The target is a phosphotyrosine protein phosphatase I domain-containing protein.

Target sequence: MPTVLFICTANMCRSPLAEVIFRDLLRQRGQQSGWQVESAGVFALRGEPATELSRRVAAERRLDLSSHRSKPADAERLQRADLVLVMEPGHRELLLEEHPQFADRVYLLTEMAGESGSVDDPVGTTLENYRQTADRLTELLTRGFDRIRELAVGASNSGGAEAA

Starting minibinder sequence: MSELAKLLKRYLKDRFAGRRLSREERELRRILRNNRDLSPEEREEIYRAVKELMKEMREAGELGKEYKMLIKMEIALERAR

In silico complex, binder last:
């Protein structure tokens, strides 16, 4: 069963949104029960809910973030993940500073859709910017769905070559 | 700025730059990662340092990723109060 881990800085906005959006894409394709979808933060305080604006934007899309609690991107979570998708190049660097052994499972989310660069952090800005972030995540995850599946399923079948 | 706010600033700058953390910065990281174990008094102390640093950085025009992380810390620590 493939496991995808979405990572942003604090696990309070971008990565929880990506998590629920991707889980919903899997559901729409009848594949949800075959996957584990998680999120974490490179700089997360533990146990915090998603931001109010993130919860509001998810609710507008009939997605529920009310039960989300922030989690750190610790070694145990990274070990379980077949594919780790980050929002910015800096997130990869923060992960590698502490957990270099997982480098080859970490990709930018934008790379799944054939792009480069970041998904911008809307915190401290308007509700409309949060909406645009959710739209961007939806677009990237939709366009990148097949690549995400290929990488996560491929790693899951090989037994995560780095597990030993 | 208080000593904790100064330490927080160094920690954020070093962490986002990918530099090696000092002993004090590693201890701060440990404390923040175990935030559920903080007493209300410890939480308030950190909250005040966050607010103090945000004010300084805002006045200096430093509104990048360190400042955005402080916004997120402020939100989290304010709710816990």
């Amino acid at each position: 069963m493939p496991t995808v881990l979405f990572i942003c800085t604090a696990n309070m906005c971008r990565s929880p949104l990506a998590e629920v959006i991707f889980r919903d894409l899997l559901r729409q394709r009848g594949q949800q029960s075959g996957w584990q979808v998680e999120s974490a933060g490179v700089f997360a305080l533990r146990g915090e809910p998603a931001t109010e604006l993130s919860r509001r934007v998810a609710a507008e899309r009939r997605l529920d973030l009310s039960s989300h609690r922030s989690k750190p991107a610790d070694a145990e979570r990274l070990q379980r993940a077949d594919l780790v998708l980050v929002m910015e190049p800096g997130h990869r660097e923060l992960l590698l500073e502490e957990h270099p052994q997982f480098a080859d499972r970490v990709y930018l989310l934008t790379e799944m859709a054939g792009e480069s660069g970041s998904v911008d952090d809307p915190v401290g800005t308007t509700l409309e910017n949060y909406r645009q972030t959710a739209d961007r995540l939806t677009e990237l995850l939709t366009r990148g769905f097949d690549r995400i599946r290929e990488l996560a399923v491929g790693a899951s079948n090989s037994g995560g070559a780095e597990a030993a | 700025m208080s000593e904790l706010a100064k330490l927080l600033k160094r920690y954020l700058k070093d962490r986002f730059a990918g530099r090696r953390l000092s002993r004090e910065e590693r201890e701060l990281r440990r404390i923040l990662r175990n935030n559920r174990d903080l007493s209300p008094e410890e939480r308030e102390e950190i909250y005040r340092a966050v607010k103090e640093l945000m004010k300084e950085m805002r006045e200096a025009g430093e509104l990048g990723k360190e400042y955005k992380m402080l916004i997120k810390m402020e939100i989290a620590l304010e709710r816990a109060r």

All structures and outcomes here are computed predictions, not experimental measurements.

## Step 1: R36Y+A76L

The binder mutations R36Y+A76L diminish predicted affinity relative to the incumbent, the best design so far, which here is the starting sequence. Originally, loop residue R36 rests against target R46, and A76 in helix 4 against target E48. The variant cannot be placed reliably on the target, and neither mutation can be blamed alone.

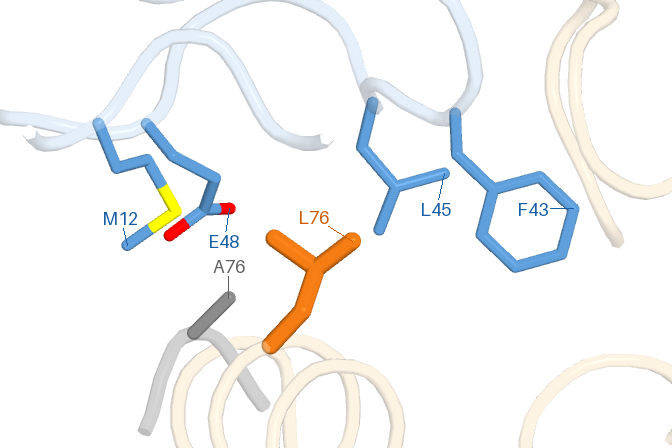
A76L near target M12, F43, L45 and E48, with the old side chain gray, the new one orange and target residues blue. Dashes in these pictures mark polar contacts in a single prediction; a bond that most other predictions lack is treated as absent in the text.

## Step 2: R10P+R36K

The predicted binding outcome for R10P+R36K, compared with the incumbent, is a loss. Binder R10 has no steady target contact, but proline may disrupt helix 1, while lysine shortens the side chain that meets target R46. The modelled binding mode is too uncertain to confirm either effect.

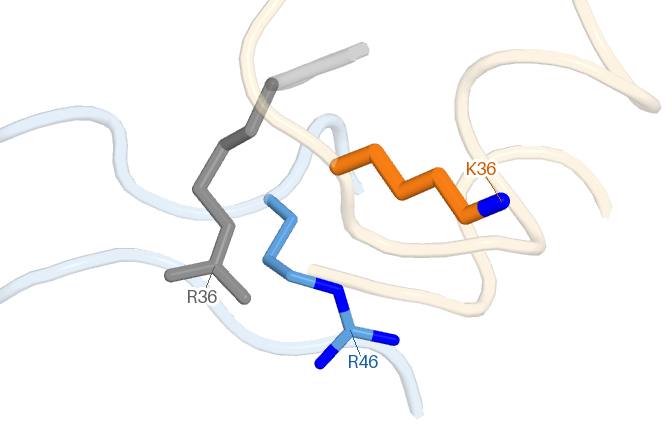
R36K beside target R46, with the variant laid onto the earlier design's pose.

## Step 3: I71T+R79L

The verdict on I71T+R79L is reduced predicted binding. In helix 4, I71 touches target V123, while R79 forms a salt bridge with target E48 and leans on target P49. No dependable complex emerges, so the loss of nonpolar surface and of positive charge are only possible causes.

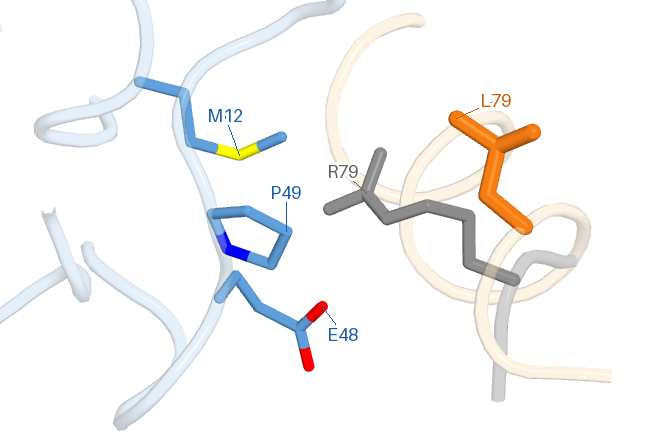
R79L near target M12, E48 and P49, superimposed on the earlier design's pose.

## Step 4: M69K+K72Q

Grafting M69K+K72Q onto the incumbent loosens its predicted grip. In helix 4, M69 nestles against target T9, A10 and F43. Binder K72 touches target A10 and V123 and pairs with target D121, although it lies near the like-charged target R14. The variant's placement is uncertain, but charging a largely nonpolar contact or neutralizing a salt bridge could each be costly.

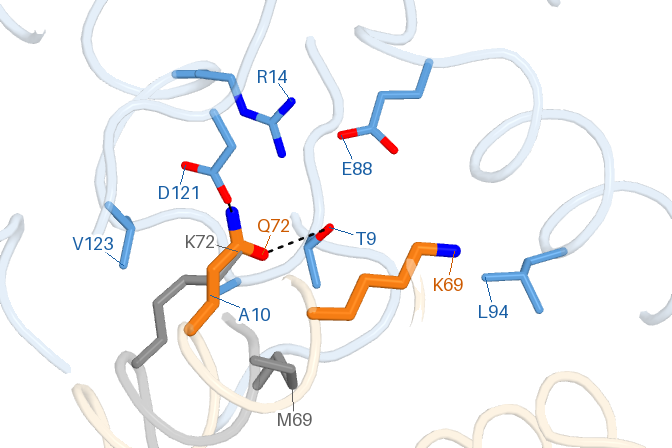
M69K+K72Q among target T9, A10, R14, E88, L94, D121 and V123.

## Step 5: A76N

Predicted affinity is diminished with A76N. The small alanine against target E48 becomes a polar amide that is less suited to a helix. That may explain the loss, but without a trustworthy pose the contacts cannot say. The starting design remains the incumbent.

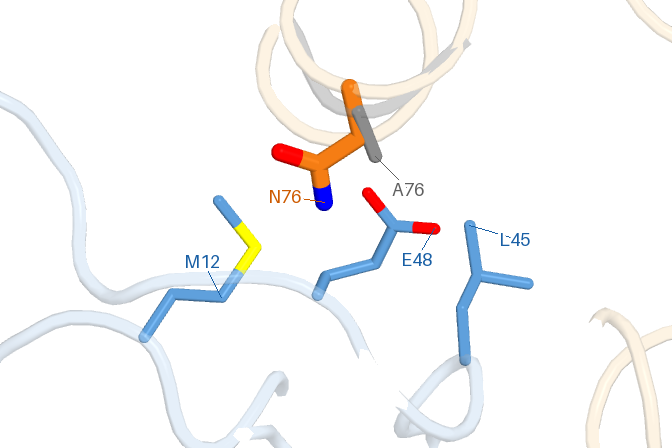
A76N near target M12, L45 and E48.

## Step 6: K72Y

The computed binding outcome for K72Y is a large gain. Tyrosine keeps lysine's contacts with target A10 and V123, adds target M12, C13 and T51, and replaces the salt bridge to target D121 with a hydrogen bond. The ring probably fills this pocket better while still offering a polar partner, and removing the charge near target R14 may also help. K72Y is carried forward.

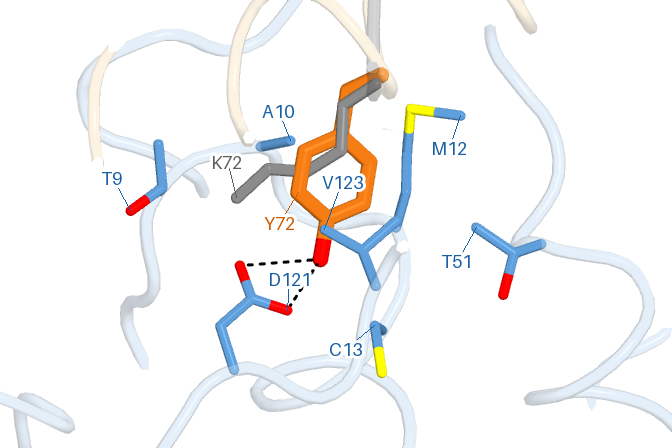
K72Y among target T9, A10, M12, C13, T51, D121 and V123.

## Step 7: R15F

The verdict on R15F is improved predicted binding. In helix 1, arginine hydrogen-bonds to the backbone of target V42 and touches target F43 and L94. Phenylalanine gives up that bond and packs against all three, which suggests that this patch prefers a hydrophobic partner. Elsewhere, binder F16 reaches target T9 and binder M73 reaches target F43, while binder R29 and R33 lose their salt bridges to target E98. R15F joins the incumbent.

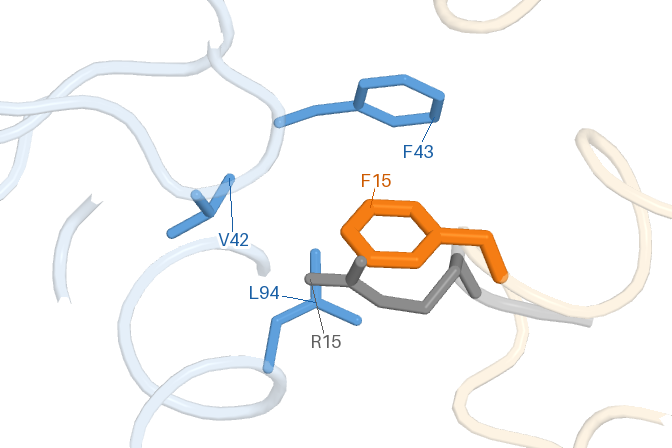
R15F against target V42, F43 and L94.

## Step 8: A76V

Adding A76V leaves the incumbent's modelled grip about the same. Valine still touches target E48 and extends to target M12 and L45, while binder R79 gains hydrogen bonds to the target backbone. However, binder Y72 loses contact with target C13, possibly offsetting these additions. Alanine stays.

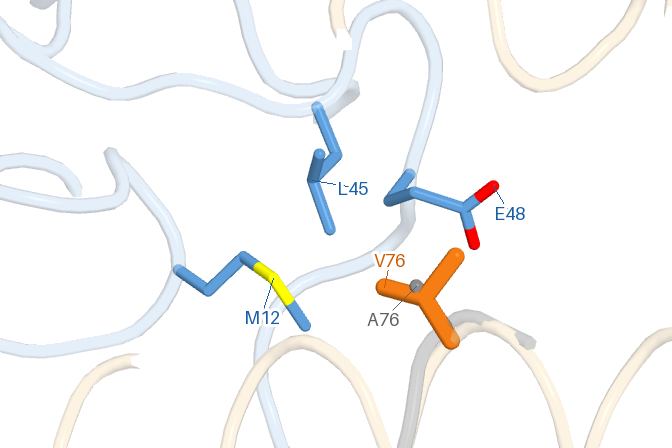
A76V beside target M12, L45 and E48.

## Step 9: F15D

With F15D, predicted affinity falls below the incumbent's. Aspartate keeps contact with target F43 but loses target V42 and L94, and binder Y11, L12 and M73 also part from target F43. A short, charged side chain apparently cannot sustain this hydrophobic cluster, and F15 is kept.

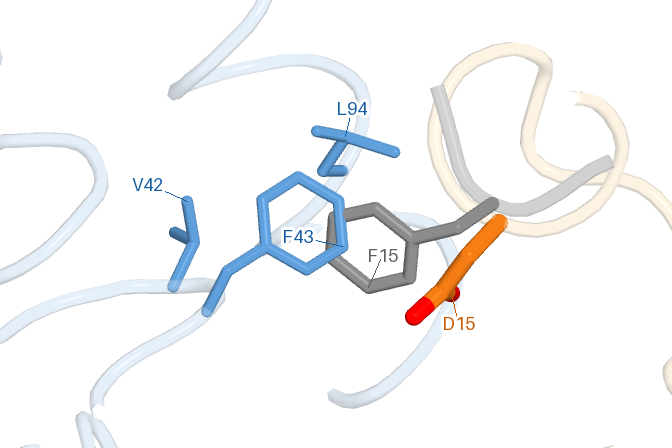
F15D near target V42, F43 and L94.

## Step 10: Y11D

The predicted binding outcome for Y11D is a wash. In helix 1, tyrosine lies against target F43, which aspartate only grazes. Binder F16 also loses that contact, but binder R29 picks it up and bonds to the backbone of target V42, perhaps compensating. Position 11 seems more tolerant than position 15, and the incumbent stands.

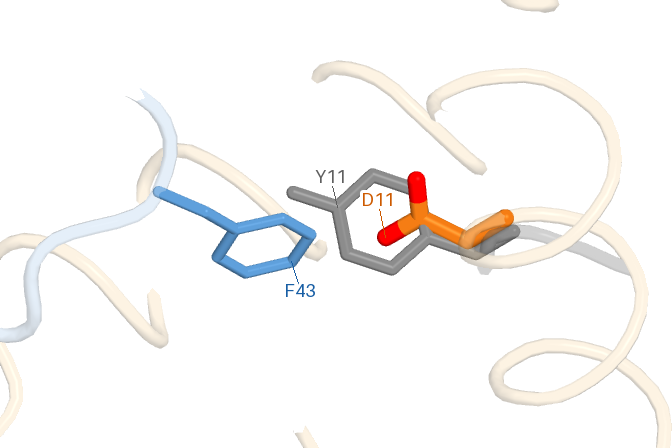
Y11D beside target F43.

## Step 11: Y11F+N35I

The verdict on Y11F+N35I is stronger computed binding. Phenylalanine preserves the contact with target F43. In the loop, N35 hydrogen-bonds to target E48 in the incumbent, whereas isoleucine finds no steady partner.

Elsewhere, binder R29 regains its salt bridge to target E98, binder N34 bonds to target R46, and target F43 trades binder L12 and F16 for binder R33. The benefit may therefore be indirect, and it cannot be assigned to either mutation. Both are carried forward.

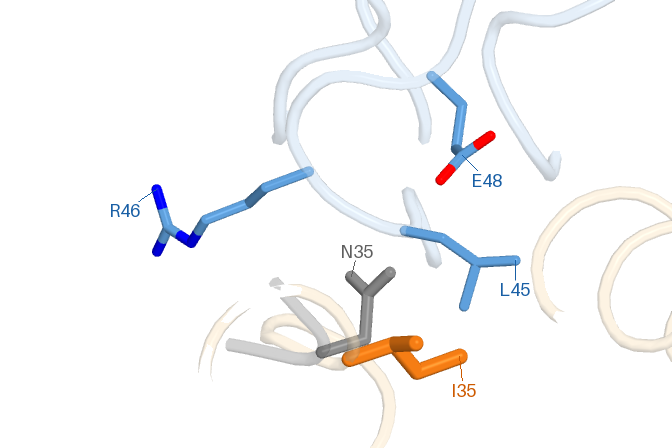
N35I near target L45, R46 and E48.

## Step 12: G18S

Grafting G18S onto the incumbent leaves its predicted grip essentially unchanged. The loop glycine only brushes target L94 and E97, and serine does likewise while also skimming target E93. The position seems too peripheral for so small a change to matter, and glycine stays.

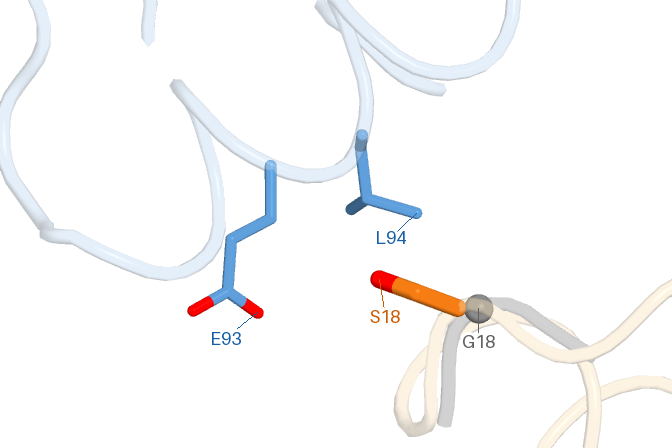
G18S near target E93 and L94.

## Step 13: I71M

Predicted affinity is retained with I71M. Methionine keeps isoleucine's contact with target V123 and reaches target G124, while binder R33 loses touch with target F43. Either hydrophobic side chain appears adequate, and the mutation is not adopted.

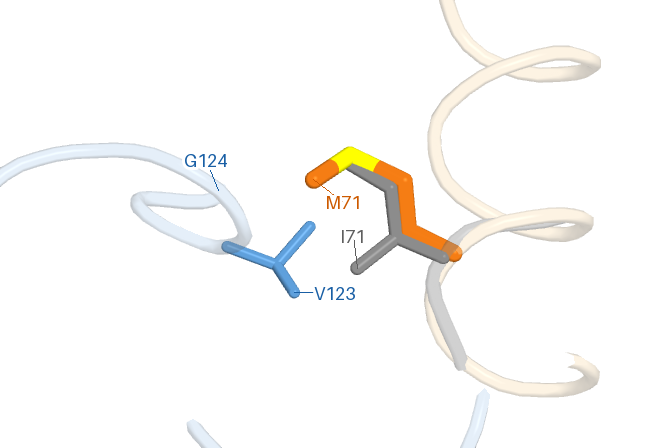
I71M against target V123 and G124.

## Step 14: R36Y

For R36Y, the modelled binding outcome is roughly a draw. In the incumbent, R36 forms a salt bridge with target E48, which tyrosine scarcely reaches, so that bridge appears dispensable. Arginine stays. The result casts suspicion on A76L in step 1, although the different background prevents a firm conclusion.

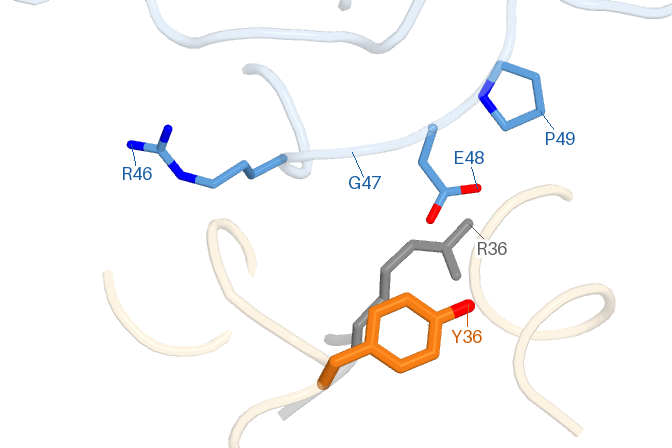
R36Y near target R46, G47, E48 and P49.

## Step 15: K68M

The verdict on K68M is little change in predicted binding. In helix 4, lysine lies along target D121 and V123 and hydrogen-bonds to the backbone of the former. Methionine keeps the packing without the bond, and binder I71 gains contact with target G124. The aliphatic stretch may matter more here than the charged tip. The incumbent keeps K68.

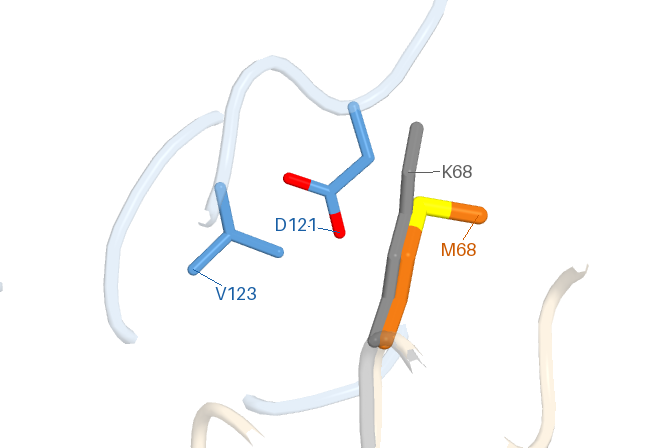
K68M against target D121 and V123.

## Step 16: K65D

Introducing K65D leaves the incumbent's expected grip much as it was. This helix 4 lysine has no steady target contact, and aspartate puts a negative charge near target E88. Any repulsion seems too weak to matter, and the mutation is not kept.

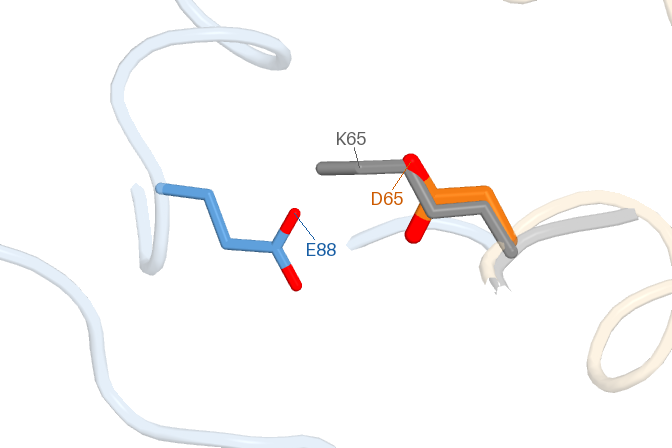
K65D near target E88.

## The final design

The best design carries Y11F+R15F+N35I+K72Y. It is predicted to bind far better than the start, and its interface is modelled with confidence.

Final sequence: MSELAKLLKRFLKDFFAGRRLSREERELRRILRNIRDLSPEEREEIYRAVKELMKEMREAGELGKEYKMLIYMEIALERAR

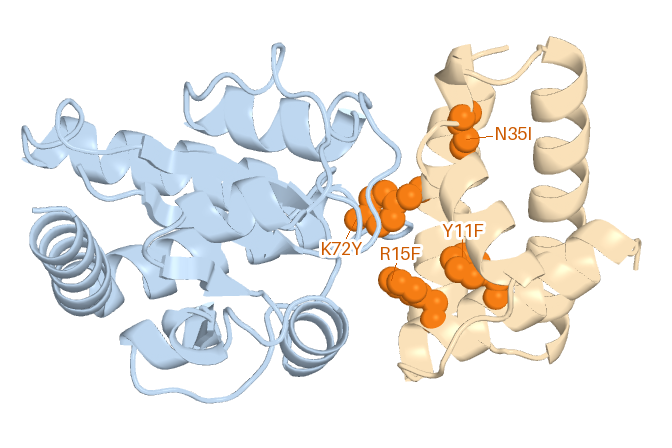
The whole final complex, with the target pale blue, the binder pale orange and the side chains that differ from the start as orange spheres.

The predictions favor two aromatic anchors on the binder. Tyrosine at position 72 packs among target A10, M12, C13, T51 and V123 while hydrogen-bonding to target D121. Phenylalanine at position 15 covers target F43 and L94, and outperforms both charged alternatives. Binder F11, L32, M69 and M73 complete a hydrophobic cluster around target F43, and binder R29 and R79 pair with target E98 and E48, respectively, although their individual contributions are not isolated.

Other binder positions allow some choice: lysine or methionine at 68, isoleucine or methionine at 71, and alanine or valine at 76. Extra contacts there do not necessarily improve predicted binding. The predictions argue against charge at 15, lysine at 72 and asparagine at 76. More tentatively, because each was tried only in a pair, they also discourage proline in helix 1, lysine at 69 and the loss of arginine at 79.